The target is ribonuclease H from bacteria, and the binder is a 66-residue minibinder.

Target sequence: MGTVIIHTDGGCRGNPGKGAWAAIIHDTTGGMKLEIGGSAPHTTNNKMELLAAIEALARLTEPCAVTLISDSTYLVKGMTEWITGWVRRGWKKSDKKPVENRDLWERLIELSKPHRMSWQWVRGHASNPGNERCDVIVNELMDRAHGSSIVRHERQVQ

Starting binder sequence: QNLNNPPFTQEVEDLLDMAKDFFEEKGKEKVFAEFKRKYEALKKKGDKEGINELFFQYVTKYSGQQ

Co-folded model of the target and the binder:
Amino acid sequence: MGTVIIHTDGGCRGNPGKGAWAAIIHDTTGGMKLEIGGSAPHTTNNKMELLAAIEALARLTEPCAVTLISDSTYLVKGMTEWITGWVRRGWKKSDKKPVENRDLWERLIELSKPHRMSWQWVRGHASNPGNERCDVIVNELMDRAHGSSIVRHERQVQ
Amino acid sequence: QNLNNPPFTQEVEDLLDMAKDFFEEKGKEKVFAEFKRKYEALKKKGDKEGINELFFQYVTKYSGQQ
């Protein structure tokens, strides 16, 4: 089973508003790093945090031991603490209203199933180079994107 | 923060909703009230990172409790 470290980040200017997501996928078995990212014209920060993880996991072509590192407590605690209860209760909150972003959560569950997942939270601005690089990519994407356009980032780093 | 747009209200409201569900399910409404008071103070200061840390600490402390 391959070993992969993923760093993710999401951001949004306005909430809702223009946003972007980024991920860095480090295949520690093969030594390859891949940077990916994309903008979205009308989104939320939490949607971008989820999408970063979705897009990164979707790039894996085989079951892996995955460590996913994020400064999003929403993403990390959602996947580690809330998912079981949400599924059991049919995606309803305690007040019976629908859980937000159910479609994105369900995609994360689906994409996570083949892998041995470790979801790790880090403080923002804690000098984690991978998350700092993701933040740079996110801001550059939002700077480049205008109107309804979508801007993408992809870079293989040796 | 490198955002100069309207407040991050939606992002942190999802966390508040999650905290409410978590503590109500555990019968810890008093703990949720304490969390919410601290959350509102941090929100008023625009301290998104502080809200994330608060949420992480409270949820971690009460994880596994019934």

All structures and binding outcomes described here were computed, and nothing was measured in a lab.

## Trial 1: F56Y

Here's what F56Y did to this binder: it raised predicted affinity. Position 56 sits on helix 3, where the phenylalanine packed against the target's T73, K77 and W121. The tyrosine kept all three contacts. It has the same aromatic ring plus a hydroxyl, so a likely reason is that the added polarity suits a patch that mixes a tryptophan with a threonine and a lysine. Contacts on helix 1 also shifted: the binder's E11 gained a hydrogen bond to N15, while D14 lost its contacts with N46 and Y74. Y56 was carried forward into the template.

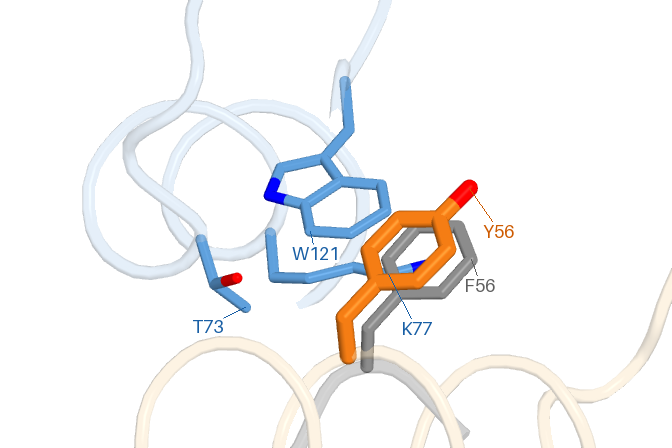
F56Y, with the old side chain in gray, the new one in orange and the target's T73, K77 and W121 in blue. Throughout, dashed lines are the polar contacts of just the one model drawn; the discussion ignores those that don't recur across predictions.

## Trial 2: S63R

Swapped into the template, the S63R mutation impaired predicted binding to the target. Position 63 lies in the loop after helix 3, and its serine had only slight contact with the target's E81. The arginine packed against E81 and formed a salt bridge with it, which looks favorable by itself. It also came near K77, another positive charge, and that repulsion may have offset the gain. Meanwhile, the binder's N52 lost its hydrogen bond to the backbone of D71. The template kept S63.

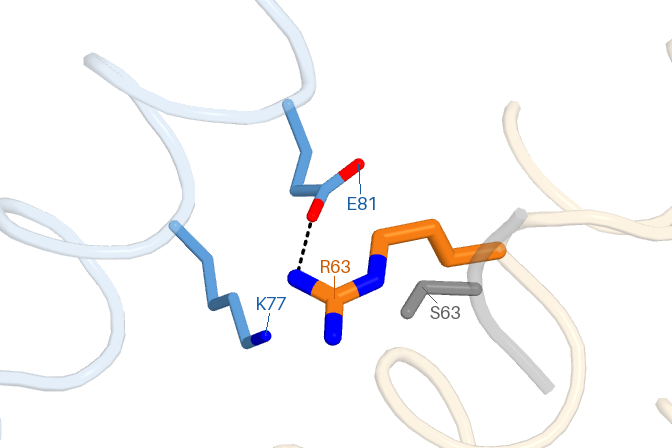
S63R beside the target's K77 and E81.

## Trial 3: N4S/F22V/F55Q/Y56E

Under N4S/F22V/F55Q/Y56E, the predicted affinity of this binder moved sharply downward, and the model could no longer place it with confidence. N4 had no steady contact to lose. The other three positions did: F22 on helix 1 packed against W82, F55 on helix 3 against T73, K77 and W82, and Y56 against T73, K77 and W121. The set traded three aromatic rings for a smaller side chain, a polar one and a charged one. Losing that much aromatic surface probably hurt, though the trial cannot say which mutation mattered most. The template was unchanged.

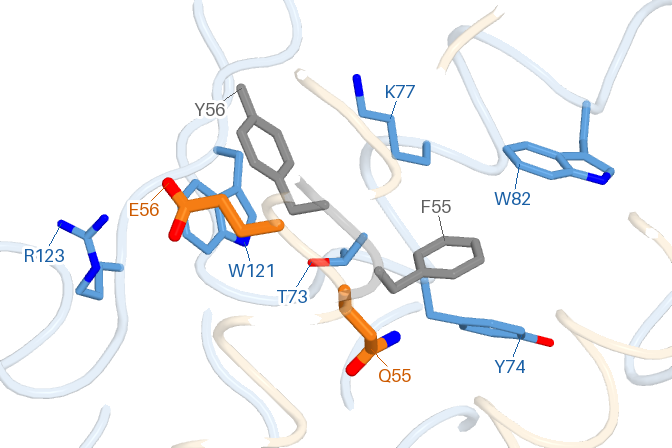
Y56E and F55Q, laid onto the earlier design's pose, with the target's T73, Y74, K77, W82, W121 and R123.

## Trial 4: D17E/A41K/N52H/S63R

Our model suggested that D17E/A41K/N52H/S63R enhanced recognition of the target. On helix 1, E17 kept the salt bridge that D17 had made with K93. On helix 3, H52 gave up the hydrogen bond to the backbone of D71 but still bonded to T73 and now packed against it. R63 again paired with E81, while K41, on helix 2, touched nothing steadily. S63R had lowered the prediction when tried alone, so its effect may depend on its companions; the gain belongs to the group. All four mutations joined the template.

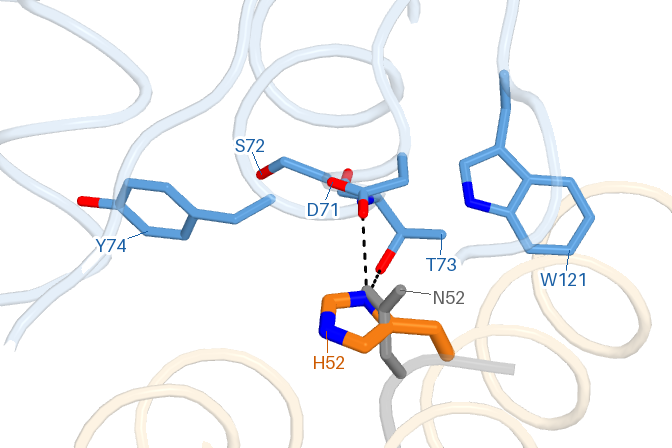
N52H near the target's D71, S72, T73, Y74 and W121.

## Trial 5: E11K/E49K/E53T/F55Y

Relative to the template, E11K/E49K/E53T/F55Y seemed to strongly disfavor complex formation in the model, which found no reliable pose. The binder's E11 had bonded to N45 and N46, its E49 had bonded to H125, and its E53 had held a salt bridge with R123 while packing against W121. F55 filled the space by T73, K77 and W82. The changes removed three negative charges and added two positive ones, a probable handicap near the target's R123. Which mutation did the most harm is unresolved. None was kept.

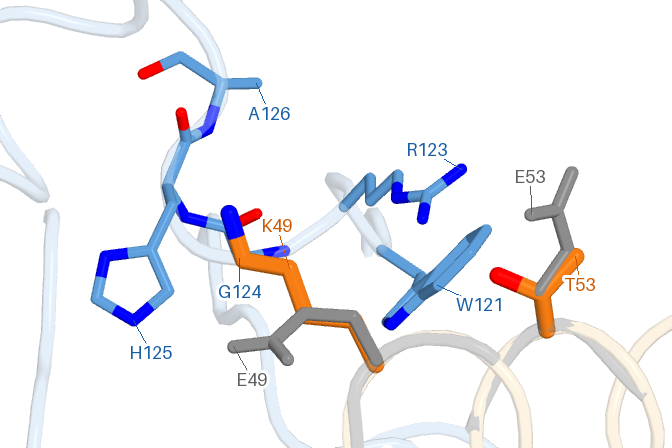
E49K and E53T, laid onto the earlier design's pose, with the target's W121, R123, G124, H125 and A126.

## Trial 6: D14S/E17D/K48R/E49D

Here's what D14S/E17D/K48R/E49D did to this binder: it raised predicted affinity. S14 kept the hydrogen bond to N46 and the packing against Y74 that D14 had made. D17 restored the original residue and held the salt bridge with K93. On helix 3, D49 still bonded to H125, though it now sat near the target's D71, a like charge. The clearest new contact came from R48, which formed salt bridges with the target's E49 and D71, where K48 had reached nothing steadily. That opposite-charge pairing may have helped, but the mutations were not separated. All four entered the template.

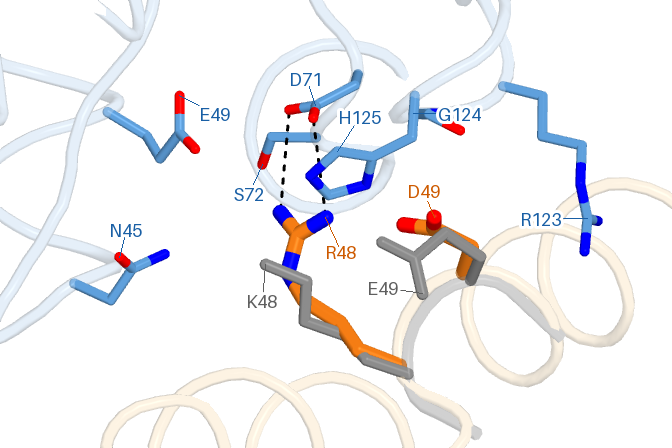
E49D and K48R, with the target's N45, E49, D71, S72, R123, G124 and H125.

## Trial 7: L15E/A19S/E53I/Y56I

Swapped into the template, the L15E/A19S/E53I/Y56I change greatly impaired predicted binding, leaving no dependable pose. L15, on helix 1, had packed against Y74, and A19, one turn along, had only light contact with W82. On helix 3, E53 had paired with R123, and Y56 had packed against T73, K77 and W121. The set put a charge where a greasy side chain had met an aromatic ring, and a greasy side chain where a charge had met an arginine. Both swaps plausibly hurt, but their shares are unknown. The template stood.

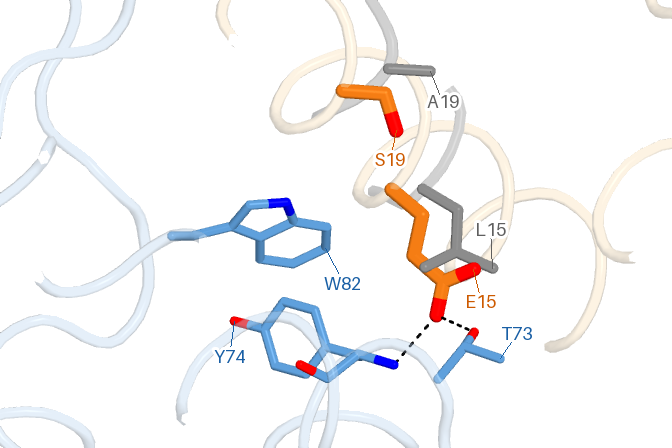
L15E and A19S, with the target's T73, Y74 and W82.

## Trial 8: P6D

Under P6D, the predicted affinity of this binder moved far downward. This was a single mutation, so the drop belongs to it alone, yet P6 sits in the loop before helix 1 and had no steady contact with the target. The model lost confidence in the whole pose. The contacts don't explain why; an effect on the binder's own shape is possible, but nothing here shows it. P6 stayed in the template.

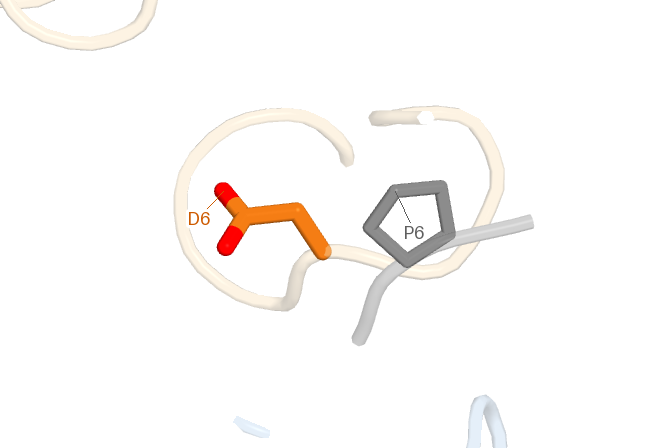
P6D, laid onto the earlier design's pose, with no target residue close enough to be drawn.

## Trial 9: T9Y/E11H/A19V/D47Y

Our model suggested that T9Y/E11H/A19V/D47Y severely hindered recognition of the target, again with no trustworthy pose. Three of these positions had only light contact: T9 with N15, A19 with W82 and D47 with R123. E11 did more, bonding to N45 and packing against N45 and N46, despite lying near the target's E49, a like charge. Two small or modest side chains became bulky tyrosines, so crowding is one possible reason, but the mutations cannot be told apart. The template remained as it was.

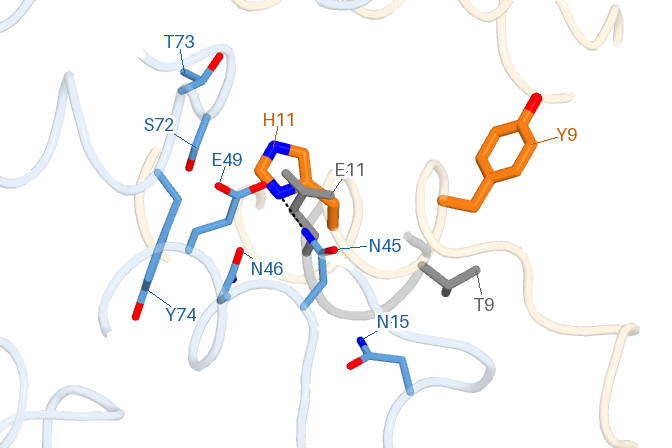
E11H and T9Y, with the target's N15, N45, N46, E49, S72, T73 and Y74.

## Trial 10: Q10E/M18Y/D21K/D49E

Relative to the template, Q10E/M18Y/D21K/D49E seemed to strongly disfavor complex formation in the model, and no firm pose emerged. On helix 1, Q10 had packed against N15 and T44, M18 against Y74, W82 and W86, and D21 against K93 and S94, with hydrogen bonds to S94. D49, on helix 3, had bonded to H125. D21K stands out because it brings a positive charge to a spot beside the target's K93, where repulsion is likely. Even so, the loss belongs to the set. The template did not change.

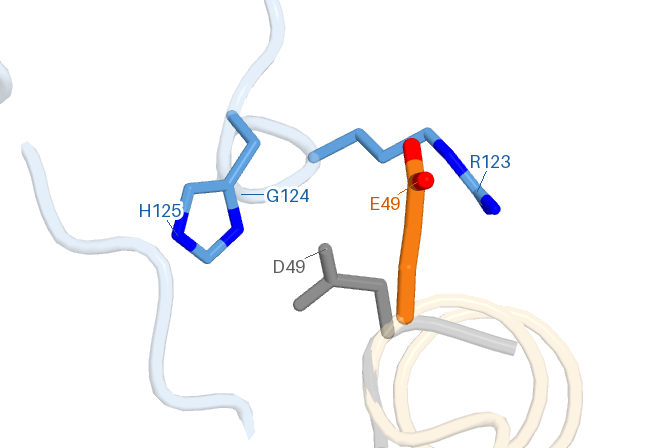
D49E, laid onto the earlier design's pose, with the target's R123, G124 and H125.

## Trial 11: P7D/E11D/D49N/G50K

Here's what P7D/E11D/D49N/G50K did to this binder: it lowered predicted affinity by a large margin. This time the model did give a pose, so the losses can be seen. D7 packed against C12 and N45, where P7 had touched R13. D11 barely reached N45 and N46, and the hydrogen bond E11 had made to N45 was gone. N49 lost the bond to H125, and K50 made no steady contact. Aspartate is one carbon shorter than glutamate, which may be why position 11 lost its grip. The template kept its residues.

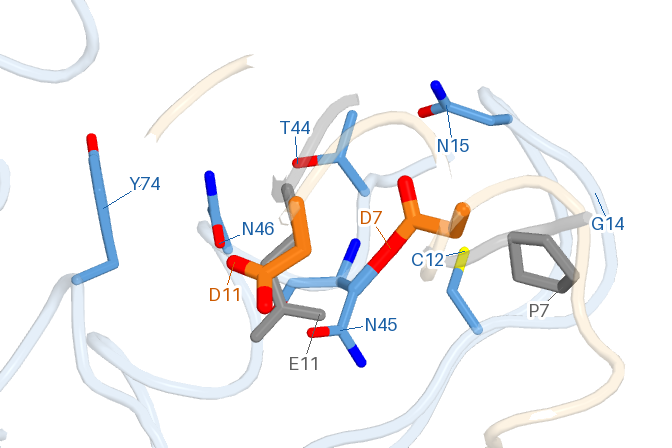
P7D and E11D, with the target's C12, G14, N15, T44, N45, N46 and Y74.

## Trial 12: F8M/E40L/I51V/Q57N

Swapped into the template, the F8M/E40L/I51V/Q57N change boosted predicted binding to the target. None of the four positions, one on helix 1, one on helix 2 and two on helix 3, had steady contact with the target before or after. The interface contacts therefore don't explain the gain, and it can't be assigned to any one mutation. All four were carried forward.

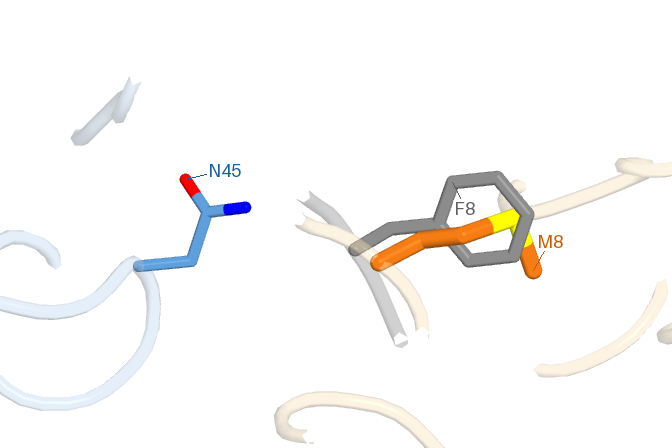
F8M, with the target's N45.

## Trial 13: M8I

Under M8I, the predicted affinity of this binder did not move. Neither methionine nor isoleucine touched the target steadily from this spot on helix 1. The one listed change was the binder's E11 no longer packing against N46. Both side chains are hydrophobic and similar in size, which fits the lack of effect. The template kept M8.

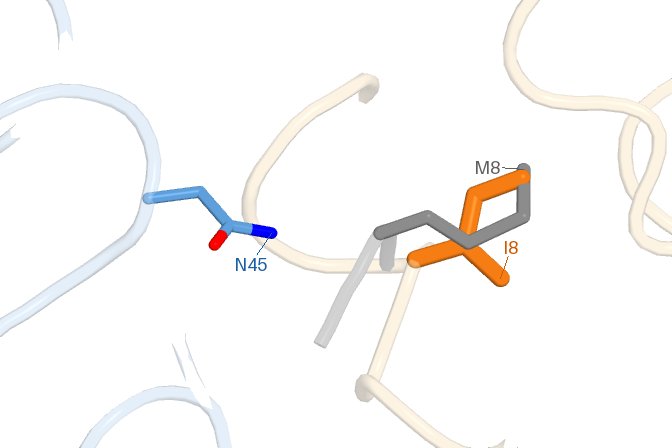
M8I, with the target's N45.

## Trial 14: M8Q/R48M/D49S/Y56H

Our model suggested that M8Q/R48M/D49S/Y56H hindered recognition of the target. The binder shifted in its pose. M48 lost the salt bridges R48 had made with the target's E49 and D71, and S49 lost the hydrogen bond to H125. H56 still packed against T73, K77 and W121 and gained a hydrogen bond to T73, so that position kept its contacts. Losing the charged pairs at 48 is a reasonable suspect, though the shift blurs the picture. The template was retained.

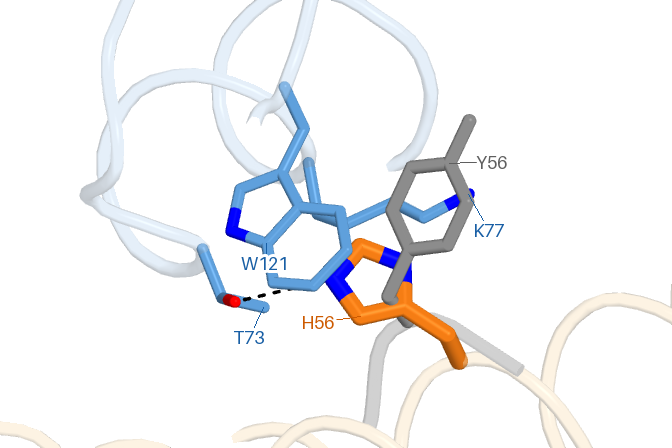
Y56H, with the target's T73, K77 and W121.

## Trial 15: N5S/E25Y/E53I/V59W

Relative to the template, N5S/E25Y/E53I/V59W seemed to strongly disfavor complex formation in the model. E25, near the end of helix 1, had formed salt bridges with R88 and R89. Y25 instead packed against R89, K93 and S94 and bonded to the backbone of K92 and K93. I53 lost both the salt bridge with R123 and the packing on W121, while W59 kept W82 but not K77. Position 5 had no steady contact either way. Giving up two acids that faced arginines is the likeliest cost. The template went on unaltered.

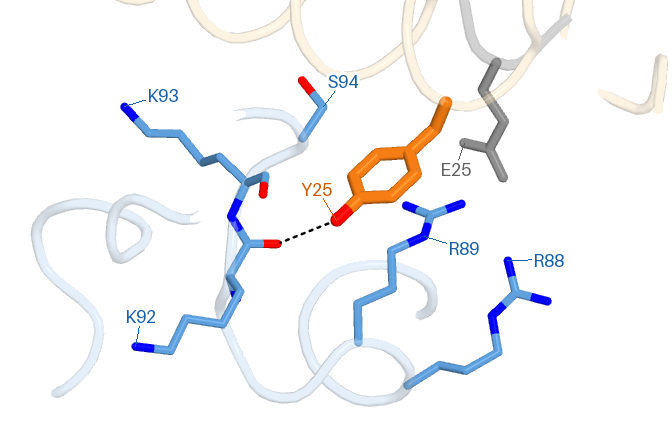
E25Y, with the target's R88, R89, K92, K93 and S94.

## Trial 16: L15M/M18Y/Y56F/R63E

Here's what L15M/M18Y/Y56F/R63E did to this binder: it lowered predicted affinity drastically, with no settled pose. L15 had packed against Y74, M18 against Y74, W82 and W86, and Y56 against T73, K77 and W121. R63 had paired with E81, so R63E set one negative charge facing another, a probable source of repulsion. The other three changes may have contributed too. The template was left intact.

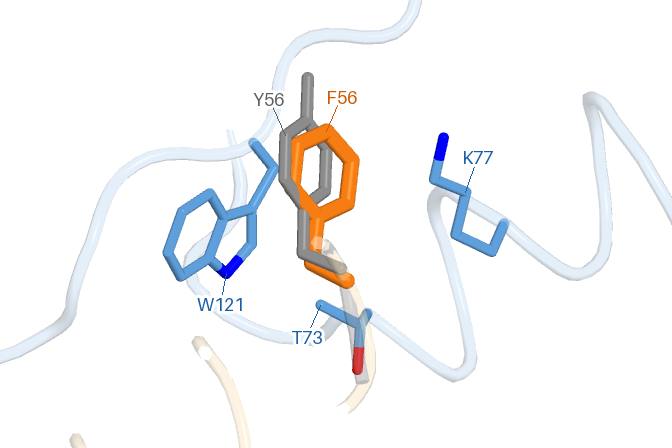
Y56F, laid onto the earlier design's pose, with the target's T73, K77 and W121.

## The final design

The best design overall was the one from trial 12, predicted to bind far better than the starting binder.

Final binder sequence: QNLNNPPMTQEVESLLDMAKDFFEEKGKEKVFAEFKRKYLKLKKKGDRDGVHELFYNYVTKYRGQQ

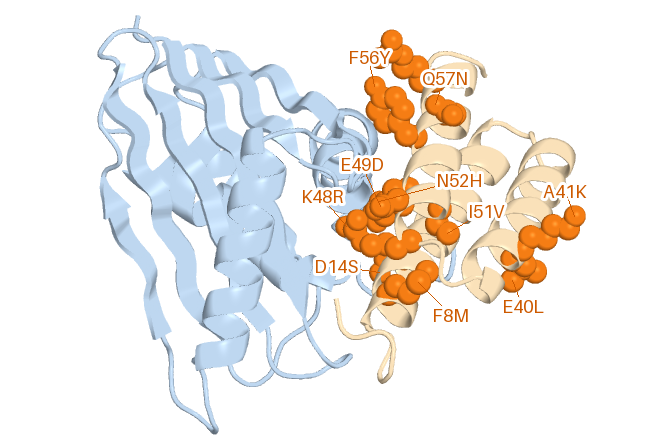
The whole final complex, with the target in pale blue, the binder in pale orange and the side chains that differ from the start as orange spheres.

## What this target wants from a binder

The predictions favor two helices that pair a hydrophobic core with well-placed charges. The core comes from L15, M18 and F22 on helix 1 and F55, Y56 and V59 on helix 3, which meet the target's Y74, W82, W86, K77, T73 and W121. Position 56 has the clearest evidence: tyrosine beat phenylalanine in a single swap, and glutamate, isoleucine and histidine appeared only in sets that lost. At the other core positions, every replacement also came in a losing set, so keeping them is sensible but not proven one by one.

Around that core, the target's positive residues call for acids: position 17 for K93, where aspartate and glutamate both served, position 25 for R88 and R89, and position 53 for R123. D21 bonds to S94 beside K93, and an acid at 49 bonds to H125. E11 holds N45 and N46, and every substitute tried there came in a losing set. The target's own acids favor arginine, at 48 for E49 and D71, and at 63 for E81, with the caution that S63R lost when tried alone. At 52, histidine or asparagine can bond to T73.

What to avoid, on these predictions, is matching the target's charge, putting polar or charged groups into the core, and assuming that residues without contacts are free to change. P6D touched nothing and still cost a great deal, while position 8 accepted methionine or isoleucine equally.